The target is a thioredoxin-like fold domain-containing protein from Flavobacteriales.

Target sequence: MIRFCFILFACCFAFTARAQVEWISLDELSDRMEGNPKPVFVFIHAPWCGYCRMMEKNVFTDGEVGRGINQDYYSISIDAENSDTLLYRGVLYPPDVQPNGKMINRLAKQIGEVDGKLTFPTCVFLDTNLVVRAQYNSYLKKSELTHILKTLTK

Starting nanobody binder, numbered sequentially: QVQLQESGGGLVQAGGSLRLSCTASGRTFNIELMGWFRQAPGKDREFVAAIVLSNDYTDNAGSVKGRFTISRDNAKNTVYLQMNSLKPEDTAVYYCAAKWRKIVSSLKYMDYWGQGTQVTVSS

A model of the two together, with the target as the first chain:
């Protein structure tokens, strides 16, 4: 009786697979793009950005958002204060050094500026050639992100 | 598939100079960038310098800028690190590293590593 009930409950709960945005590294993105080119979703954030933490907690963990993004996009998350030097098609891109000594990640700056200003959070959609297709420089609710995904994949 | 061999490490007094060499062998035609990293006792490995083999563009860590110069000899598949004005803080194991061609990548992580050569700077 009890063992049979546990088997039934286990079967009922076996479908709780987590469906959230799958973040990959920049190096892994390069490897995947060579074998299977796909559009790229970019989340640009900063350590002090409260709205960025809220999007991470409430939007990118949502099952519908995760399924929608992971189906058609590779996804990367960029800390804008990451000071790595980047290599892109044989060219070195050191971080941008601000007057106050703060370093801005070069990729975040190149693709994330809207009207000459980089703000957080910013979401960027790149096509399969890594060309900017759309930029959103505000908090996106899960419904807004889902709508954007359906609009762009057409 | 790619082998990296460092040489030129040793003991030197503060203010002195050393030149490190790294020779690559094997399937080197896919290597886009070579560089140097170092690891002091009890610390994480850190970036020192890199050179792009197709165009000789370089980057140096801020802590060594103006003192260290990376260069290469294409005919010998060799990169060099000229280290001038050495300080005790430069004491570390120095590793040669290489990265194969990719569309985009970070220099923080490399695909091939040498065994390392010890550099010791006495006060």

All structures and binding outcomes here come from computational prediction, not measurement.

## Round 1: CDR3

Q: Do the binder mutations isoleucine 103 to valine and serine 106 to proline strengthen predicted binding over the starting design?

A: No, predicted binding weakens, and the start remains the running best. Ile103 hydrogen-bonds backbone to backbone with target Arg89, while Ser106 bonds to target Asp27 and Asp84. Proline lacks both a backbone NH and a hydroxyl, which may matter, but the variant cannot be placed reliably.

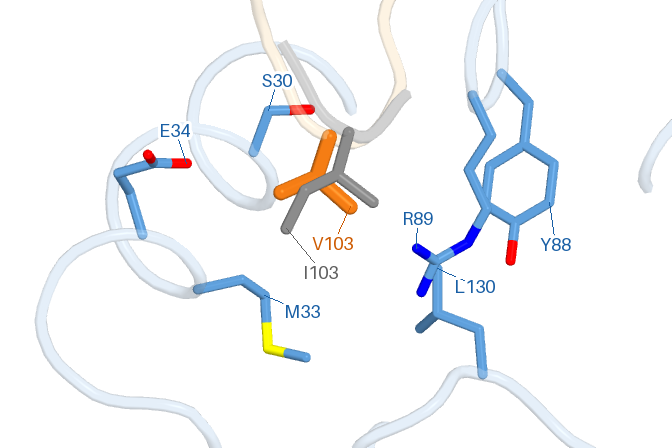
Isoleucine 103 to valine near target Tyr88 and Arg89, with the old side chain gray, the new orange and target residues blue. Each close-up shows one of several predicted models, with close polar atoms joined by dashes; the discussion ignores those that don't recur across predictions.

## Round 2: CDR2 and CDR3

Q: If asparagine 55 to arginine and lysine 102 to serine were the only differences from the running best, would predicted binding remain the same?

A: No, it would decrease. Position 55 shifts its hydrogen bond from the backbone of target Gly90 to that of Arg89. Ser102 loses lysine's salt bridges to Asp27 and Asp31 on the target helix. New contacts, including one from binder Arg101 to target Glu34, apparently fail to compensate.

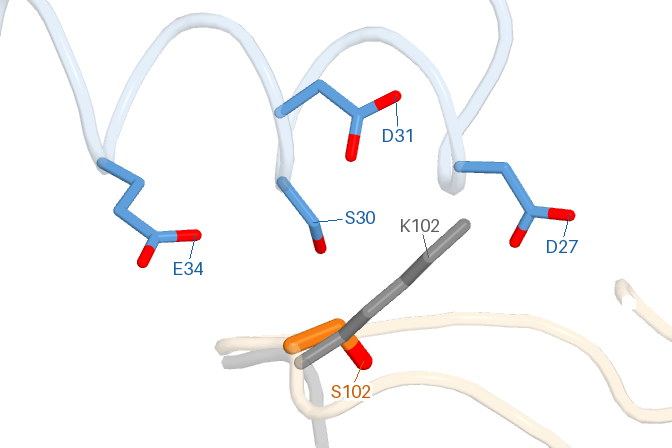
Lysine 102 to serine near target Asp27, Ser30 and Asp31.

## Round 3: CDR2 and CDR3

Q: With valine 52 to tyrosine and serine 106 to threonine, is binding predicted to be tighter or looser than the running best's?

A: Much looser, with no dependable pose. Val52 rests against target Gly90 and Leu92, where a ring may not fit. Threonine keeps serine's hydroxyl but adds a branch. Either could be responsible.

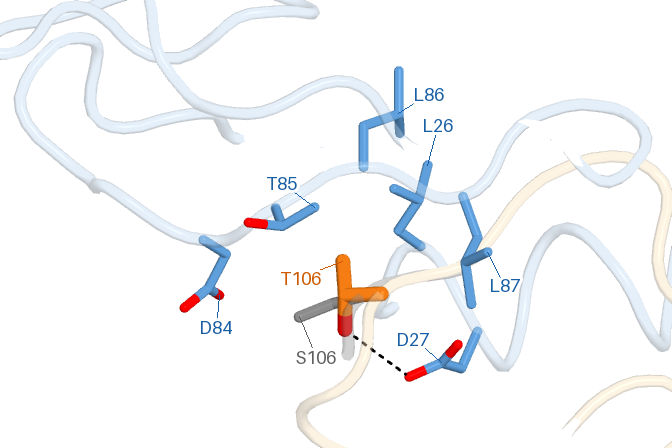
Serine 106 to threonine near target Asp27 and Asp84.

## Round 4: CDR3

Q: Is serine 106 to alanine a predicted gain, loss or neutral change in binding?

A: A loss. Ala106 keeps the backbone bond to target Asp27 but can only lean against Asp84. Binder Lys108 gains a salt bridge to target Asp84, while Lys102 loses its bridge to target Asp31. The side-chain hydrogen bond from 106 probably matters.

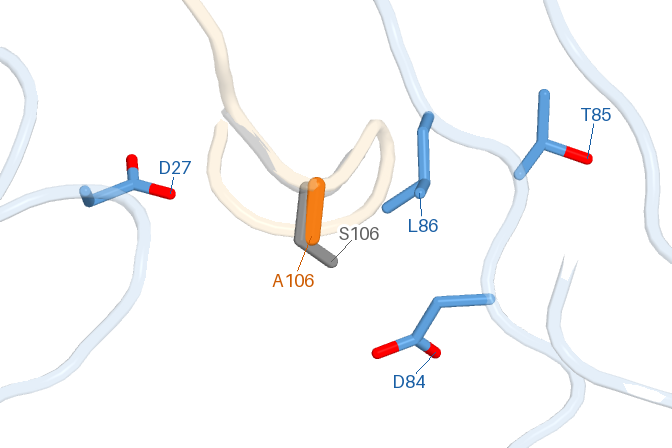
Serine 106 to alanine near target Asp27 and Asp84.

## Round 5: CDR1 and CDR3

Q: Do leucine 33 to valine and serine 105 to asparagine bring stronger predicted binding than the running best?

A: No, it weakens sharply, and the pose is uncertain. Both original residues meet Leu87 on a target strand, Leu33 by packing and Ser105 by backbone pairing. Valine may fall short, or asparagine may crowd the pairing.

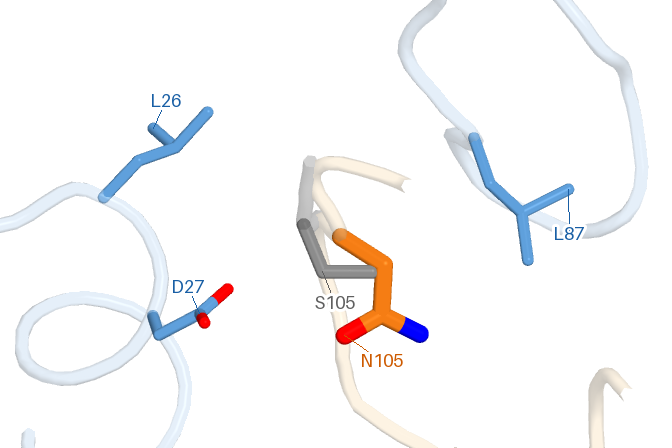
Serine 105 to asparagine near target Leu87.

## Round 6: CDR1 and CDR3

Q: Would predicted binding stay the same with glutamate 32 to histidine and leucine 107 to aspartate?

A: No, it would fall steeply, leaving no credible pose. Glu32 touches target Leu87, and Leu107 packs against target Thr85 and Leu92. A charge on that largely nonpolar patch is plausibly costly, though histidine may contribute.

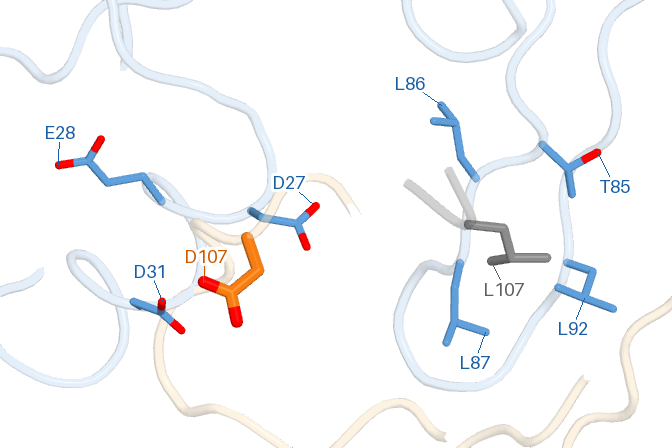
Leucine 107 to aspartate, overlaid on the earlier pose, near target Thr85 and Leu92.

## Round 7: CDR3

Q: With serine 105 to glycine and serine 106 to asparagine, is binding predicted to be tighter or looser?

A: Tighter, and this becomes the running best. Gly105 keeps the backbone pairing with target Leu87, which needs no side chain. Asn106 retains the bonds to target Asp27 and Asp84 and adds packing against Asp84 and Leu86. Binder Tyr57 and Asp59 also engage target Leu92, although Lys102 loses its bridge to target Asp27. The two mutations' contributions cannot be separated.

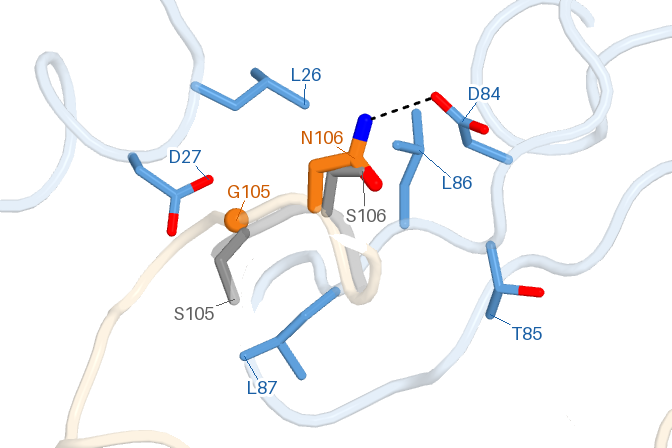
Serine 105 to glycine and serine 106 to asparagine near target Asp84, Leu86 and Leu87.

## Round 8: CDR3

Q: Is leucine 107 to phenylalanine a predicted gain, loss or neutral change?

A: A large loss, without a trustworthy pose. Leu107 pairs its backbone with target Thr85 and nestles against Thr85 and Leu92. Phenylalanine is also hydrophobic, so its bulk and shape are the likelier problem.

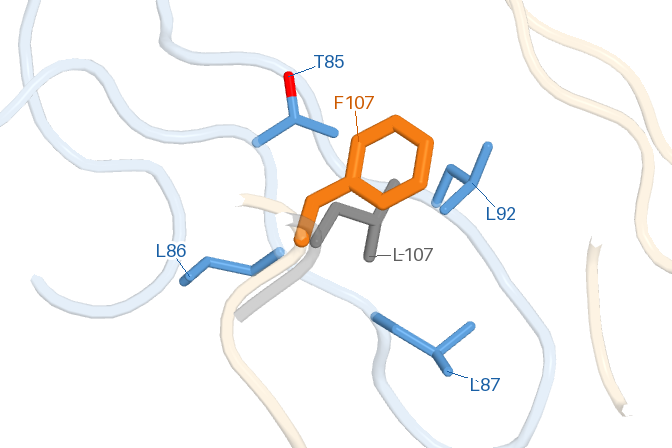
Leucine 107 to phenylalanine near target Thr85 and Leu92.

## Round 9: CDR3

Q: Do isoleucine 103 to alanine and glycine 105 to proline strengthen predicted binding?

A: No, it weakens greatly, and no reliable pose emerges. Ile103 now packs against target Ser30 and Leu130, which alanine might not reach. Proline restricts the backbone and removes its NH just where Gly105 pairs with target Leu87.

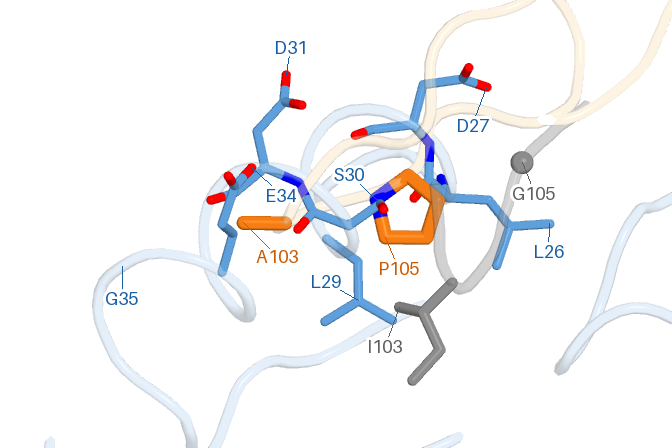
Isoleucine 103 to alanine and glycine 105 to proline, overlaid on the earlier pose, near target Leu26, Asp27 and Ser30.

## Round 10: CDR2 and CDR3

Q: Would predicted binding stay the same with tyrosine 57 to asparagine and leucine 107 to valine?

A: No, it would increase, and both mutations are carried forward. Asn57 gives up tyrosine's packing on target Val91 and Leu92 but keeps the hydrogen bond to Leu92's backbone. Val107 still pairs with target Thr85 and packs against Leu86 instead of Leu92. Binder Leu33 shifts from target Leu87 to Leu92. Compact, strand-favoring valine may suit this spot, though it is not tested alone.

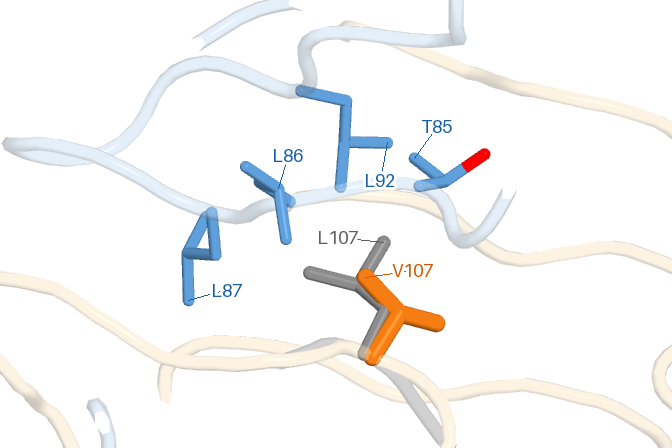
Leucine 107 to valine near target Thr85, Leu86 and Leu92.

## Round 11: CDR2

Q: With alanine 50 to proline and asparagine 55 to methionine, is binding predicted to be tighter or looser?

A: Looser. Pro50 packs against target Leu92, which alanine only grazes, but Met55 cannot reproduce asparagine's hydrogen bond to target Gly90. Binder Leu33 also leaves target Leu92, and Asp59 loses its bond to target Thr85. These losses seem to outweigh the added packing.

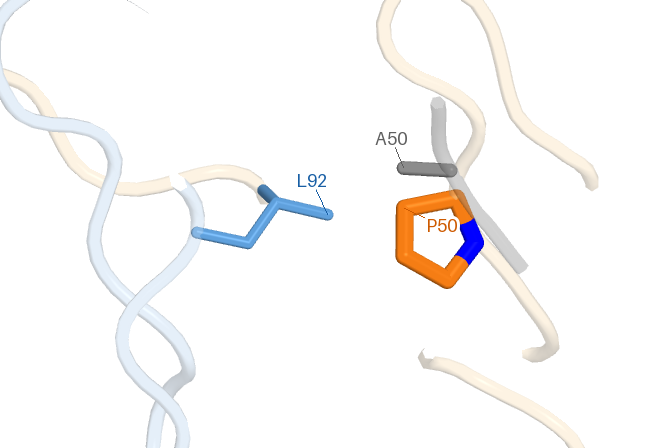
Alanine 50 to proline near target Leu92.

## Round 12: CDR2

Q: Is asparagine 57 to glutamine a predicted gain, loss or neutral change?

A: Neutral, so Asn57 stays. The longer amide preserves the hydrogen bond to target Leu92's backbone and adds packing against Val91 and Leu92. The bond may matter more here than the extra surface.

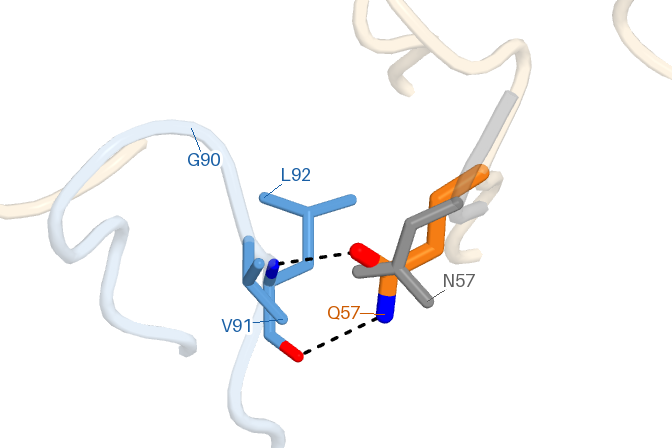
Asparagine 57 to glutamine near target Val91 and Leu92.

## Round 13: CDR1 and CDR3

Q: Do leucine 33 to arginine and lysine 99 to serine strengthen predicted binding?

A: No, it drops sharply, and the pose is unresolved. Arginine puts a charge where Leu33 meets target Leu92, and serine cannot replace Lys99's salt bridge with target Asp27. Either change could explain the result.

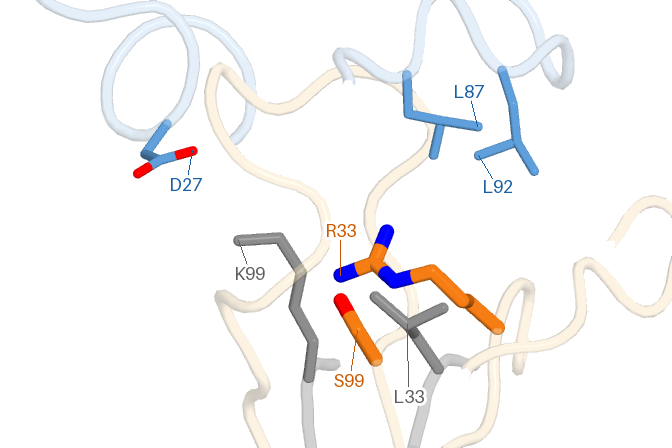
Leucine 33 to arginine and lysine 99 to serine near target Asp27, Leu87 and Leu92.

## Round 14: CDR1

Q: If leucine 33 to tyrosine were the only difference, would predicted binding remain the same?

A: No, it would decrease greatly. Tyr33 packs against target Leu87 rather than Leu92. The ring may fit poorly between these leucines, but the switch alone does not explain so large a drop.

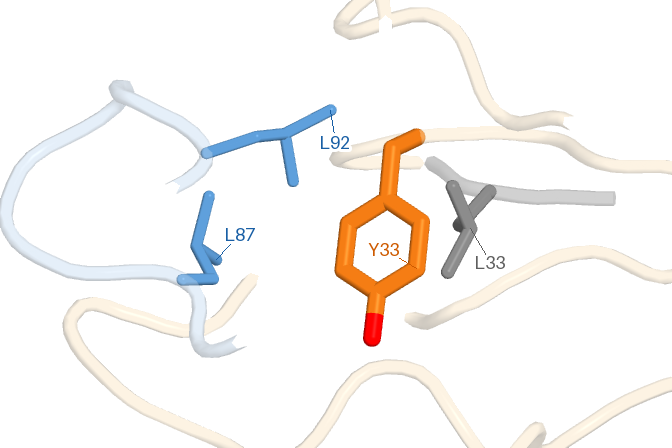
Leucine 33 to tyrosine near target Leu87 and Leu92.

## Round 15: CDR3

Q: With valine 104 to glycine, is binding predicted to be tighter or looser?

A: Tighter, giving a new running best. Val104 packs against target Leu26 and Tyr88 and bonds to Ser30 through its backbone, whereas glycine only brushes them. Binder Lys102 also loses its bridge to target Asp31. However, neighboring Ile103 gains packing against target Met33 and Tyr88, suggesting that glycine lets the loop settle between helix and strand.

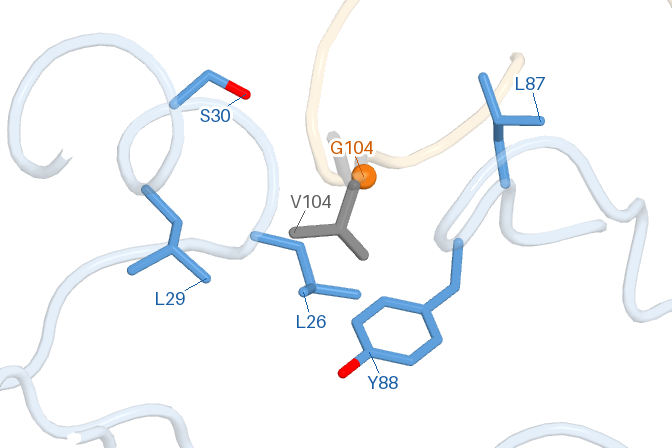
Valine 104 to glycine near target Leu26, Ser30 and Tyr88.

## Round 16: CDR3

Q: Are lysine 99 to aspartate and glycine 104 to leucine together a predicted gain, loss or neutral change?

A: A large loss, with no convincing pose. Aspartate replaces the salt-bridge partner of target Asp27 with a like charge, and leucine puts bulk where Gly104 skims target Leu26 and Tyr88. Repulsion and crowding are both plausible.

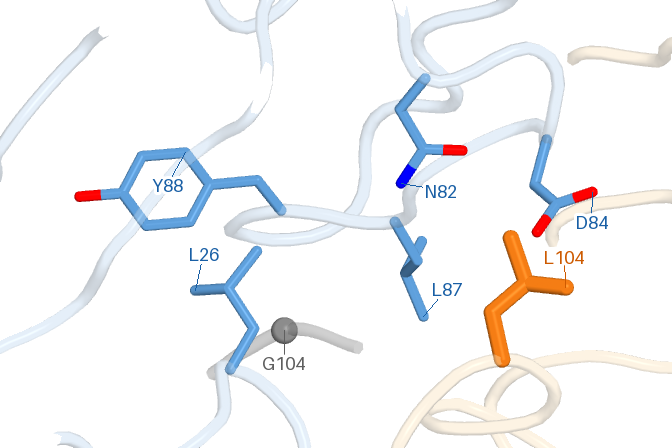
Glycine 104 to leucine, overlaid on the earlier pose, near target Leu26 and Tyr88.

## Round 17: CDR1 and CDR2

Q: Do leucine 33 to isoleucine and asparagine 57 to valine strengthen predicted binding?

A: No, it weakens greatly. Ile33 contacts target Leu87 instead of Leu92, and nonpolar Val57 loses the bond to Leu92's backbone. Binder Asn55 releases target Gly90, and Asp59 leaves target Leu92 and Pro94, suggesting that CDR2 loosens broadly.

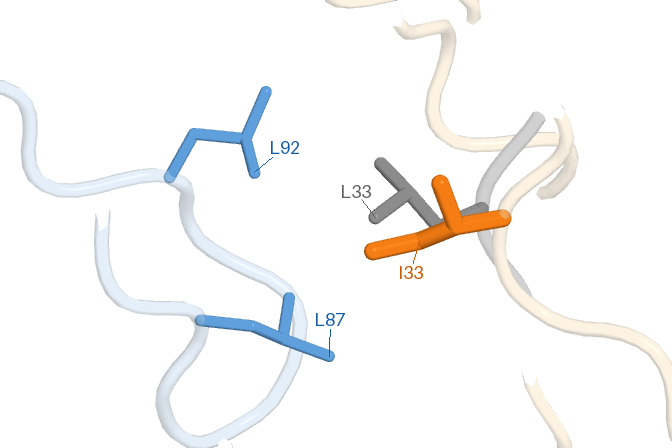
Leucine 33 to isoleucine near target Leu87 and Leu92.

## Round 18: CDR2

Q: Would predicted binding stay the same with alanine 50 to tyrosine and asparagine 57 to serine?

A: No, it would fall steeply. Tyr50 packs against target Leu92, but binder Leu33 and Asp59 lose that contact, perhaps displaced by the ring. Asp59 also loses its bond to target Thr85, and Ser57 seems too short to reach target Leu92's backbone.

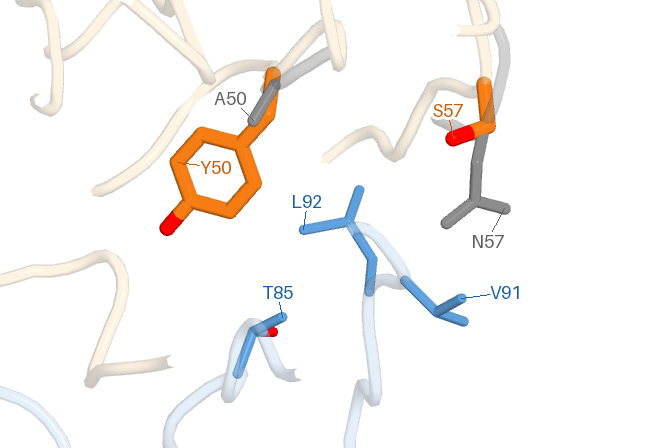
Alanine 50 to tyrosine and asparagine 57 to serine near target Thr85, Val91 and Leu92.

## What the predictions favor

The best design comes from round 15 and carries Asn57, Gly104, Gly105, Asn106 and Val107. It has a confidently modelled interface and is predicted to bind far better than the start.

Final sequence: QVQLQESGGGLVQAGGSLRLSCTASGRTFNIELMGWFRQAPGKDREFVAAIVLSNDNTDNAGSVKGRFTISRDNAKNTVYLQMNSLKPEDTAVYYCAAKWRKIGGNVKYMDYWGQGTQVTVSS

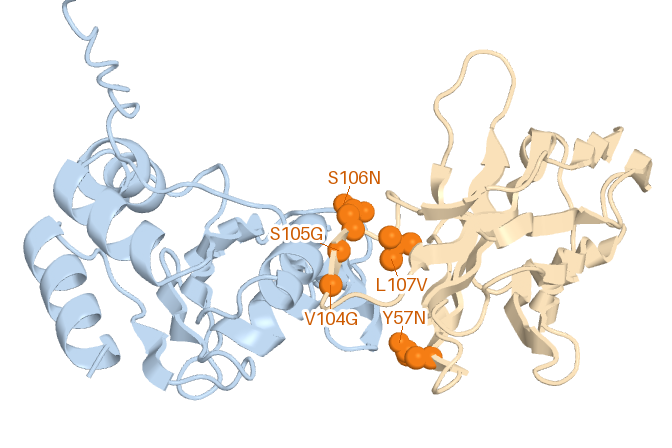
The final complex, with the target pale blue, the binder pale orange and side chains differing from the start as orange spheres.

The predictions favor a CDR3 whose residues 103, 105 and 107 pair backbones with target Arg89, Leu87 and Thr85. Binder Ile103 supplies hydrophobic packing against target Leu29, Met33, Tyr88 and Leu130, followed by glycines at 104 and 105. Position 106 suits a hydrogen-bond donor for target Asp84, and 107 a compact aliphatic side chain. Binder Lys99 and Lys108 complement target Asp27 and Asp84.

Around target Leu92, the favored binder keeps Leu33, Val52 and a small Ala50. Its amides at 55 and 57 bond to the backbone of target Gly90 and Leu92, while its Asp59 bonds to target Thr85.

The clearest things to avoid are aromatic rings at binder positions 33 and 107 and alanine at 106. Paired mutations also caution, less firmly, against proline in the pairing segment, bulk at 50, 52 or 104, charge at 33 or 107, and loss of Lys99 or the CDR2 amides.